# Mutating a minibinder against an archaeal phosphate propanoyltransferase

The target was phosphate propanoyltransferase from Archaea.

Target sequence: MKSVPVGVSNHHIHLSKMDMVRLFGKENLEVFKEIRQPGQFAAKETVNLVGQGIIWNVRVVGPLRKETQVEIMRGDQKILGVKAPILVSGNLESSPGIIIQGPNGSVKIDTGVIIAKIHVHLSTDEAREFGLENGDKVDVYHNNKLIVRDVVVRSGDMHKSDFHIDKEEAKLFKLKNNDLIELR

Starting minibinder: MKLIDENFGRFKIAAYRYGKTIIVVIFDREKKQVAKLETMPATSEKAKNNKTLLKFVKDIAESLQ

All structures and binding effects here were inferred by computation, not observed in experiments.

## Ile23Tyr and Leu37Glu

The binder's Ile23, on strand 3, lay against the target's Trp56, while Leu37, on strand 4, grazed the target's Val50, Ile99, Gln101 and Ser106. Changing them to tyrosine and glutamate was predicted to be highly unfavorable for binding. The variant could not be placed reliably on the target. A carboxylate beside valine and isoleucine may have been costly to desolvate, or the tyrosine too bulky. The starting design remained the current lead.

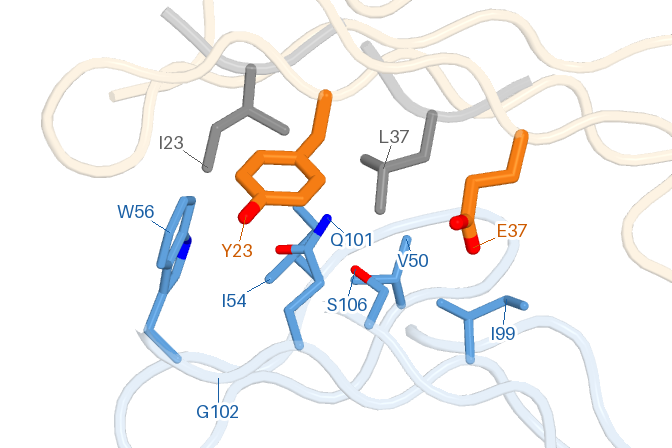
Ile23Tyr and Leu37Glu near the target's Val50, Trp56, Ile99 and Gln101, with old side chains gray, new ones orange and target residues blue. Here and below, any dashes link polar atoms that lie close in one sampled model; a bond that most other predictions lack is treated as absent in the text.

## Lys12His, Phe27Tyr and Val34Phe

These binder residues all faced one target loop: Lys12 touched Gln52, Phe27 covered Gly51 and Gln52, and Val34 met Gly51 as well as the strand residue Ile99. With the three mutations, predicted affinity worsened sharply, and they were dropped. No dependable complex emerged. Crowding from a phenyl ring in a valine's place was one possible cause.

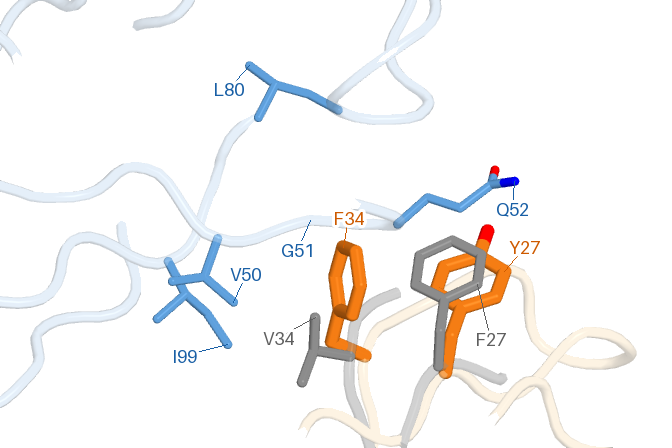
Val34Phe and Phe27Tyr, overlaid on the earlier pose, near the target's Gly51, Gln52 and Ile99.

## Phe27Met, Gln33Phe and Thr39Ser

Besides replacing the ring over the target's Gly51 and Gln52, this design altered two peripheral residues on binder strand 4, Gln33 and Thr39, which skimmed the target's Lys108 and Gln101 respectively. Against the current lead, it lost the predicted binding comparison by a wide margin. Its position on the target was uncertain. I suspected the loss of Phe27, since glycine exposes backbone that a flat ring can cover well.

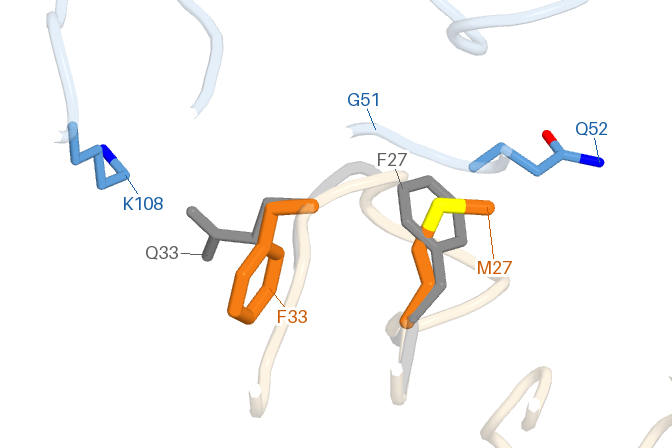
Phe27Met and Gln33Phe, overlaid on the earlier pose, near the target's Gly51, Gln52 and Lys108.

## Ile23Leu and Phe27Asn

Both sites were on binder strand 3, with Ile23 against the target's Trp56 and Phe27 against Gly51 and Gln52. When leucine and asparagine were introduced, predicted binding declined steeply, and the current lead stayed. No convincing binding mode was found. Trading a broad aromatic face for a small amide was the more drastic change, and seemed the likelier culprit.

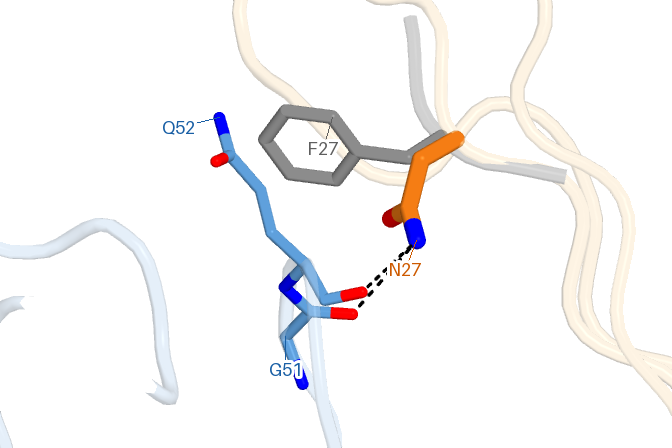
Phe27Asn beside the target's Gly51 and Gln52.

## Lys12Ser and Val34Thr

The binder's Lys12 reached the target's Gln52, and Val34 nestled against Gly51 and Ile99. Serine and threonine in their places were computed to be strongly unfavorable, so neither was kept. The modelled complex was unreliable. Threonine keeps valine's shape but may have put a hydroxyl into a nonpolar contact, and serine may have been too short to reach Gln52.

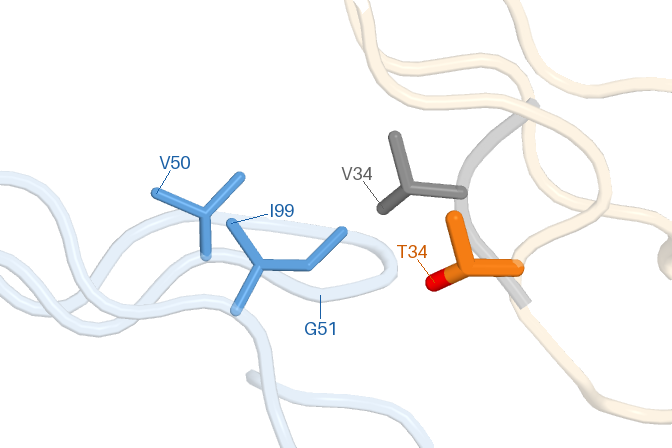
Val34Thr near the target's Val50, Gly51 and Ile99.

## Tyr18Gln and Ile23Leu

Tyr18, on binder strand 2, rested on the target's Trp56 and hydrogen-bonded to Asn57, and Ile23 shared the same tryptophan. With this pair of mutations, predicted affinity improved, and the design became the current lead.

Gln18 kept the tyrosine's contacts and added a hydrogen bond to the target's Asn48. Leu23 now reached the target's Gln101 as well as Trp56, and the binder's Leu37 also settled against Gln101, though Lys12 let go of Gln52. A flexible amide that both donates and accepts hydrogen bonds probably suited the asparagines, but the mutations shared the credit.

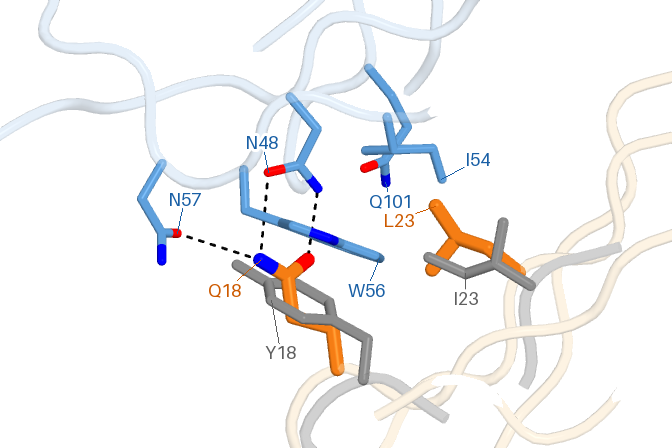
Tyr18Gln and Ile23Leu among the target's Asn48, Trp56, Asn57 and Gln101.

## Ile13Val, Arg29Lys and Gln33Asp

The binder's Ile13, on strand 2, and Arg29, in a loop, had no persistent target contact, while Gln33 only brushed the target's Lys108. Compared with the current lead, the triple mutant had the advantage in predicted binding, and all three mutations were carried forward. Asp33 formed a salt bridge with Lys108, whereas Val13 and Lys29 stayed clear of the target. The charge pair was the natural explanation, although it was not tested alone.

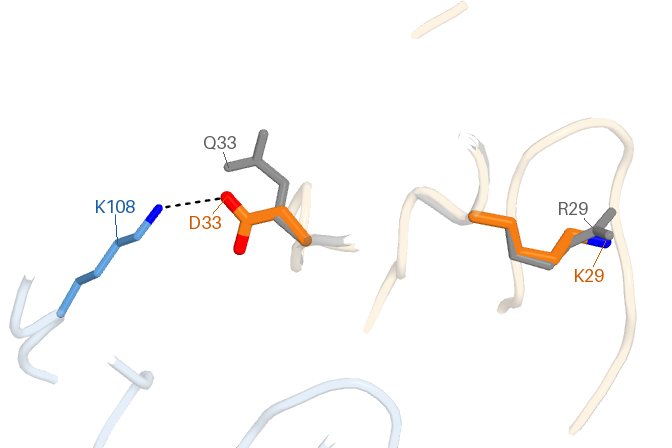
Gln33Asp and Arg29Lys, with the target's Lys108.

## Leu23Ile and Phe27Val

The binder's Leu23 spanned the target's Trp56 and Gln101, and Phe27 still covered Gly51 and Gln52. When both became β-branched residues, predicted binding fell sharply, and the current lead held. Ile23 retained Trp56 but lost Gln101, and Val27 retained Gln52 but lost Gly51. Such side chains favor strands, but they carry their bulk near the backbone and apparently lacked the reach.

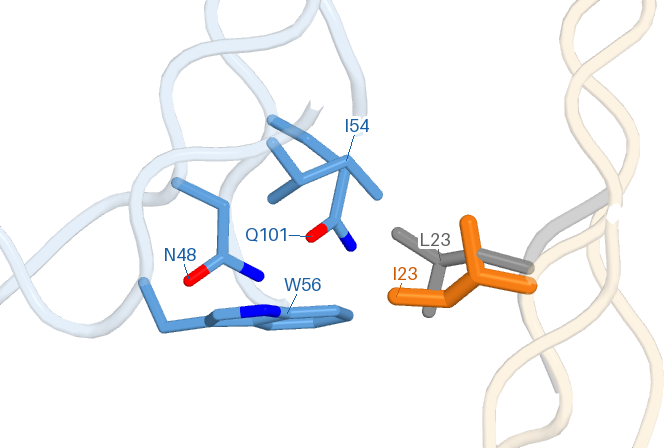
Leu23Ile near the target's Asn48, Ile54, Trp56 and Gln101.

## Gln18Asn

This mutation removed one methylene from the binder residue that leaned on the target's Trp56 and hydrogen-bonded to Asn48 and Asn57. It was predicted to be highly unfavorable and was discarded. Asn18 still touched Trp56, but the hydrogen bonds vanished, as did the contact between the binder's Leu37 and the target's Gln101. With the functional group unchanged, the result suggested that the amide needed glutamine's length to meet its partners.

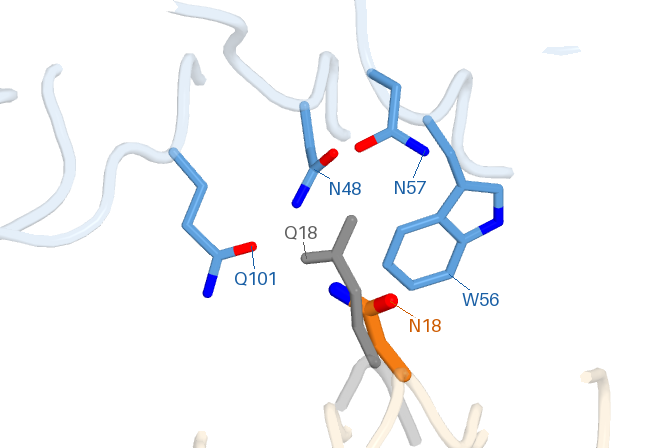
Gln18Asn near the target's Asn48, Trp56 and Asn57.

## Thr39Val

Thr39, on binder strand 4, made only glancing contact with the target's Gln101. With a methyl replacing its hydroxyl, predicted affinity improved, and Val39 joined the current lead. The valine lightly touched the target's Gln101 and Ser106, which hardly explained the gain. A less polar rim or a steadier strand may have helped.

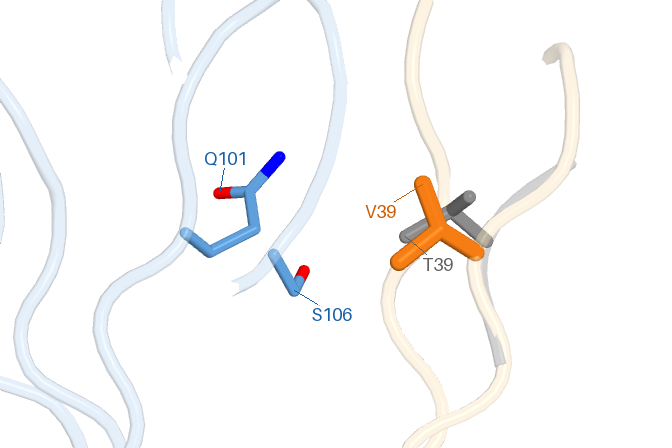
Thr39Val beside the target's Gln101 and Ser106.

## Phe27Trp and Leu37Phe

Here two binder side chains grew: Phe27, over the target's Gly51 and Gln52, and Leu37, whose only firm partner was the target's Gln101. In predicted binding, the variant beat the current lead and replaced it.

Trp27 kept the loop contacts and extended to the target's Gly81. Phe37 sat firmly across Val50, Ile99, Gln101 and Ser106 on the target's strands, and the binder's Leu23 exchanged its Gln101 contact for Ile54. Both rings appeared to cover surface their predecessors had left open, though their contributions could not be separated.

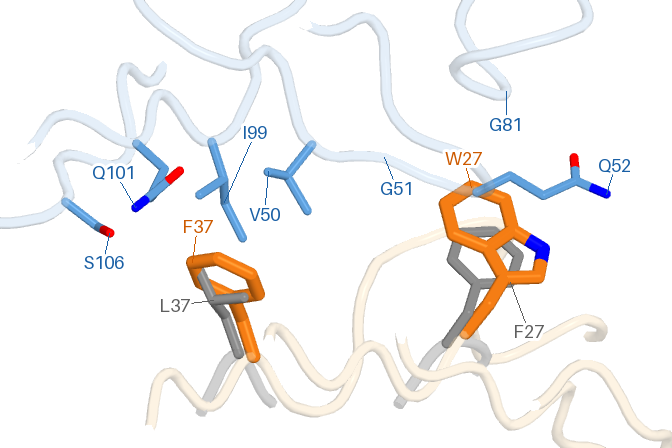
Leu37Phe and Phe27Trp against the target's Val50, Gly51, Gln52, Gly81, Ile99, Gln101 and Ser106.

## Tyr16Phe and Phe37Met

Tyr16, on binder strand 2, lay on the target's Ile54 and Trp56, while Phe37 covered Val50, Ile99, Gln101 and Ser106. When phenylalanine and methionine were introduced, predicted binding dropped heavily, so the current lead was retained. Phe16 preserved the tyrosine's contacts, but Met37 held only Val50 and Ile99. This pointed toward position 37, where a slim chain seemed unable to match a ring's breadth, without excluding a role for the lost hydroxyl.

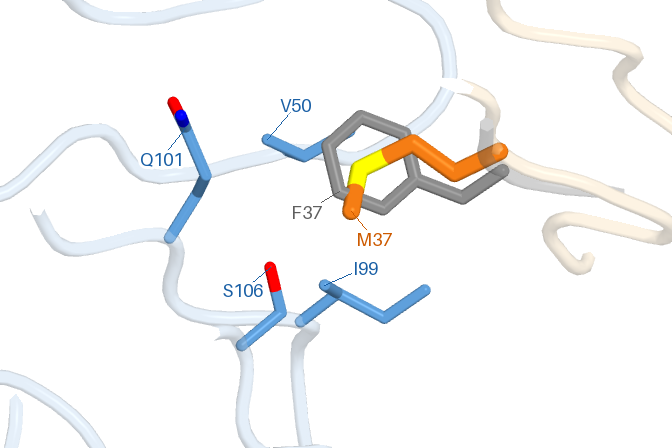
Phe37Met near the target's Val50, Ile99, Gln101 and Ser106.

## Tyr16Gly and Gln18Lys

The binder's Tyr16 and Gln18 both touched the target's Trp56, with the tyrosine also meeting Ile54 and the glutamine bonding to Asn48 and Asn57. The double mutation was predicted to be unfavorable and was not adopted.

Gly16 scarcely reached the target, and Lys18 lay along Trp56 and Asn57 without hydrogen-bonding. Meanwhile the binder's Leu23 picked up the target's Asn48 and Gln101, and Val25 picked up Ile54. That repacking may explain why the setback was milder than with Gln18Asn.

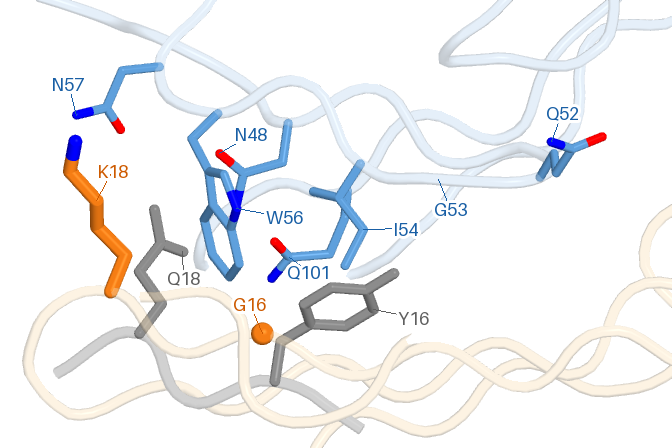
Gln18Lys and Tyr16Gly near the target's Asn48, Ile54, Trp56 and Asn57.

## Val34Ser and Phe37Asn

These strand 4 residues of the binder both contacted the target's Ile99, with Val34 also meeting Gly51 and Phe37 spreading over Val50, Gln101 and Ser106. With both made small and polar, predicted affinity worsened greatly, leaving the current lead in place. No trustworthy arrangement was obtained, plausibly because the hydrophobic patch had lost much of its cover.

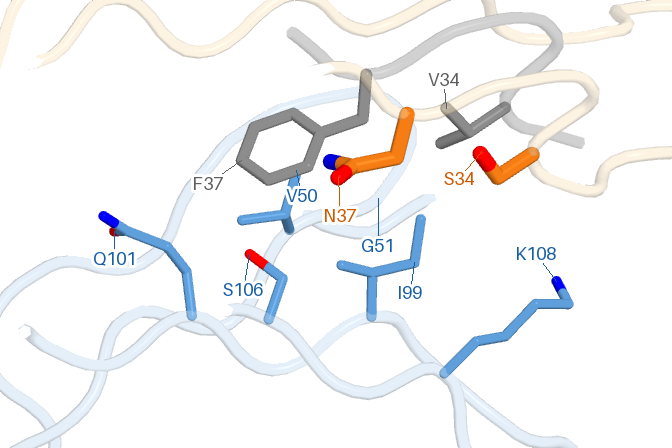
Phe37Asn and Val34Ser near the target's Val50, Gly51, Ile99 and Gln101.

## Lys12Arg, Gln18Ile and Trp27Tyr

By now the binder's Lys12 was back against the target's Gln52, hydrogen-bonding to its backbone. Gln18 engaged the target's Asn48, Asn57 and Trp56, and Trp27 covered Gly51, Gln52 and Gly81. Against this variant, the current lead kept a large advantage in predicted binding.

Arg12 reproduced the lysine's contacts, but Ile18 kept only Trp56, Tyr27 kept only Gln52, and the binder's Leu23 lost the target's Ile54. The missing hydrogen bonds and uncovered glycines were the likely costs.

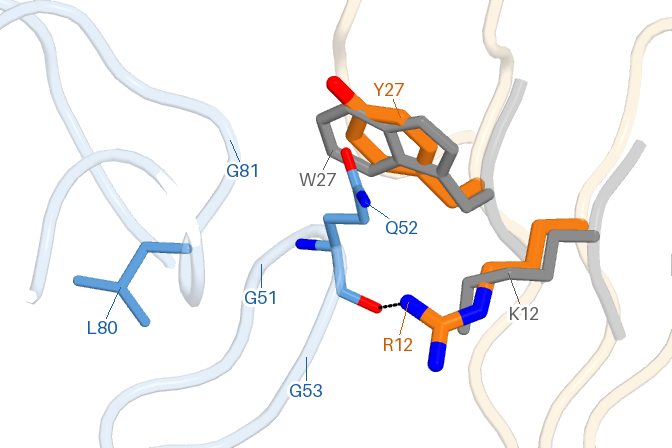
Trp27Tyr and Lys12Arg near the target's Gly51, Gln52 and Gly81.

## Lys12Tyr, Gln18Glu and Trp27His

The same binder positions changed again: Lys12 at the target's Gln52, Gln18 at Asn48, Asn57 and Trp56, and Trp27 at Gly51, Gln52 and Gly81. When these mutations entered the current lead, predicted binding collapsed, and they were set aside. The binding geometry was too uncertain to read. Glutamate has glutamine's length but lacks its donor group, and histidine is much smaller than tryptophan, so several losses may have combined.

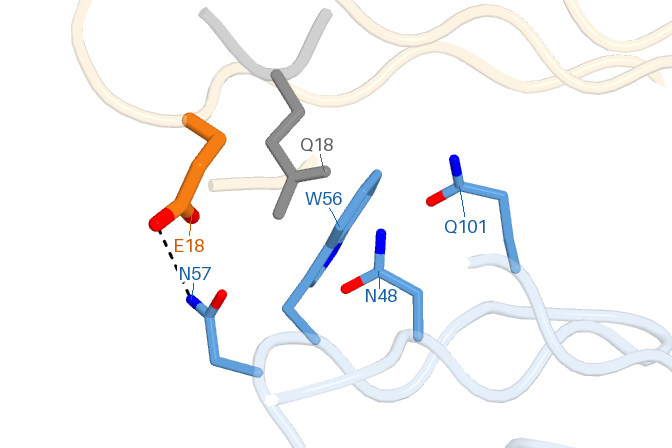
Gln18Glu near the target's Asn48, Trp56 and Asn57.

## Trp27Ile and Phe37Tyr

This design removed the binder's indole from the target's Gly51, Gln52 and Gly81 and added a hydroxyl to the ring over Val50, Ile99, Gln101 and Ser106. The pair was predicted to be very unfavorable and was not kept.

Tyr37 held its patch and hydrogen-bonded to Ser106, but Ile27 touched only Gln52. The binder's Lys32 gained a backbone hydrogen bond to Gln52, and Leu23 shifted from the target's Ile54 to Gln101. The new bonds apparently could not offset uncovering the glycines, and tyrosine's own effect remained unresolved.

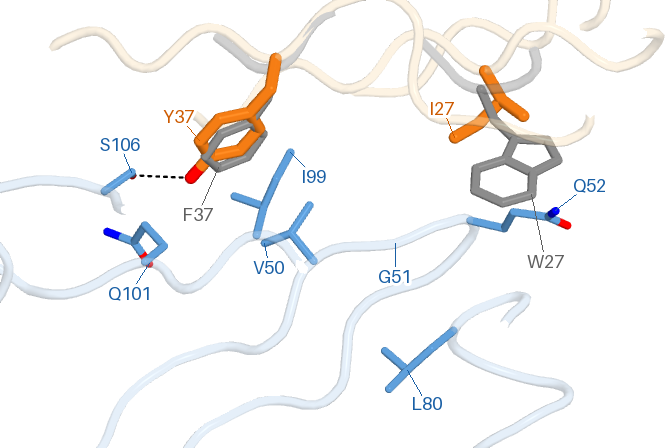
Phe37Tyr and Trp27Ile near the target's Val50, Gly51, Gln52, Ile99 and Ser106.

## Trp27Gln, Val34Ser and Phe37Tyr

The binder's Trp27 and Val34 both met the target's Gly51, with the indole extending to Gln52 and Gly81, while Val34 and Phe37 shared Ile99. With all three made more polar, predicted affinity worsened drastically, and the current lead stood. The variant found no credible placement, consistent with a need for nonpolar cover at binder positions 27 and 34.

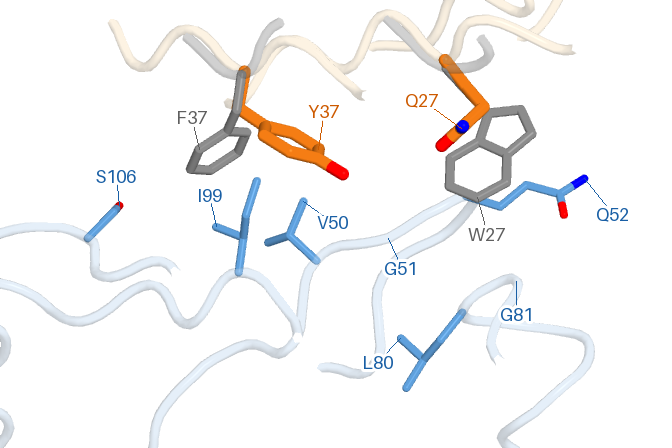
Phe37Tyr and Trp27Gln, overlaid on the earlier pose, near the target's Val50, Gly51, Gln52, Gly81 and Ser106.

## What the target wants from a binder

The best design carried Ile13Val, Tyr18Gln, Ile23Leu, Phe27Trp, Arg29Lys, Gln33Asp, Leu37Phe and Thr39Val. It was predicted to bind far better than the start, with a confidently modelled interface.

Final sequence: MKLIDENFGRFKVAAYRQGKTILVVIWDKEKKDVAKFEVMPATSEKAKNNKTLLKFVKDIAESLQ

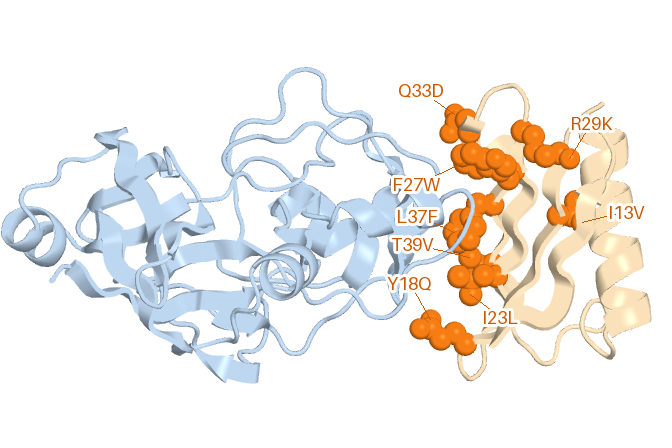
The whole final complex, with the target pale blue, the binder pale orange and side chains that differ from the start as orange spheres.

The predictions favored a largely nonpolar sheet face with broad rings at two binder positions: tryptophan at 27, over the target's Gly51, Gln52 and Gly81, and phenylalanine at 37, over Val50, Ile99, Gln101 and Ser106. The binder's Val25 and Val34 filled in against the target's Val50, Gly51 and Ile99, while Tyr16 and Leu23 covered Ile54 and Trp56.

Among polar residues, they favored glutamine at binder position 18, long enough to bond with the target's Asn48 and Asn57, and aspartate at 33, opposite Lys108. Lysine at 12 reached the backbone of the target's Gln52, and valine was preferred to threonine at 39.

They argued against shortening Gln18 or replacing its amide, against smaller or more polar residues at 27, polar or bulky ones at 34, and slim, small polar or charged ones at 37. Only Gln18Asn and Thr39Val were tested singly, so the other preferences rested on mutations made in combination.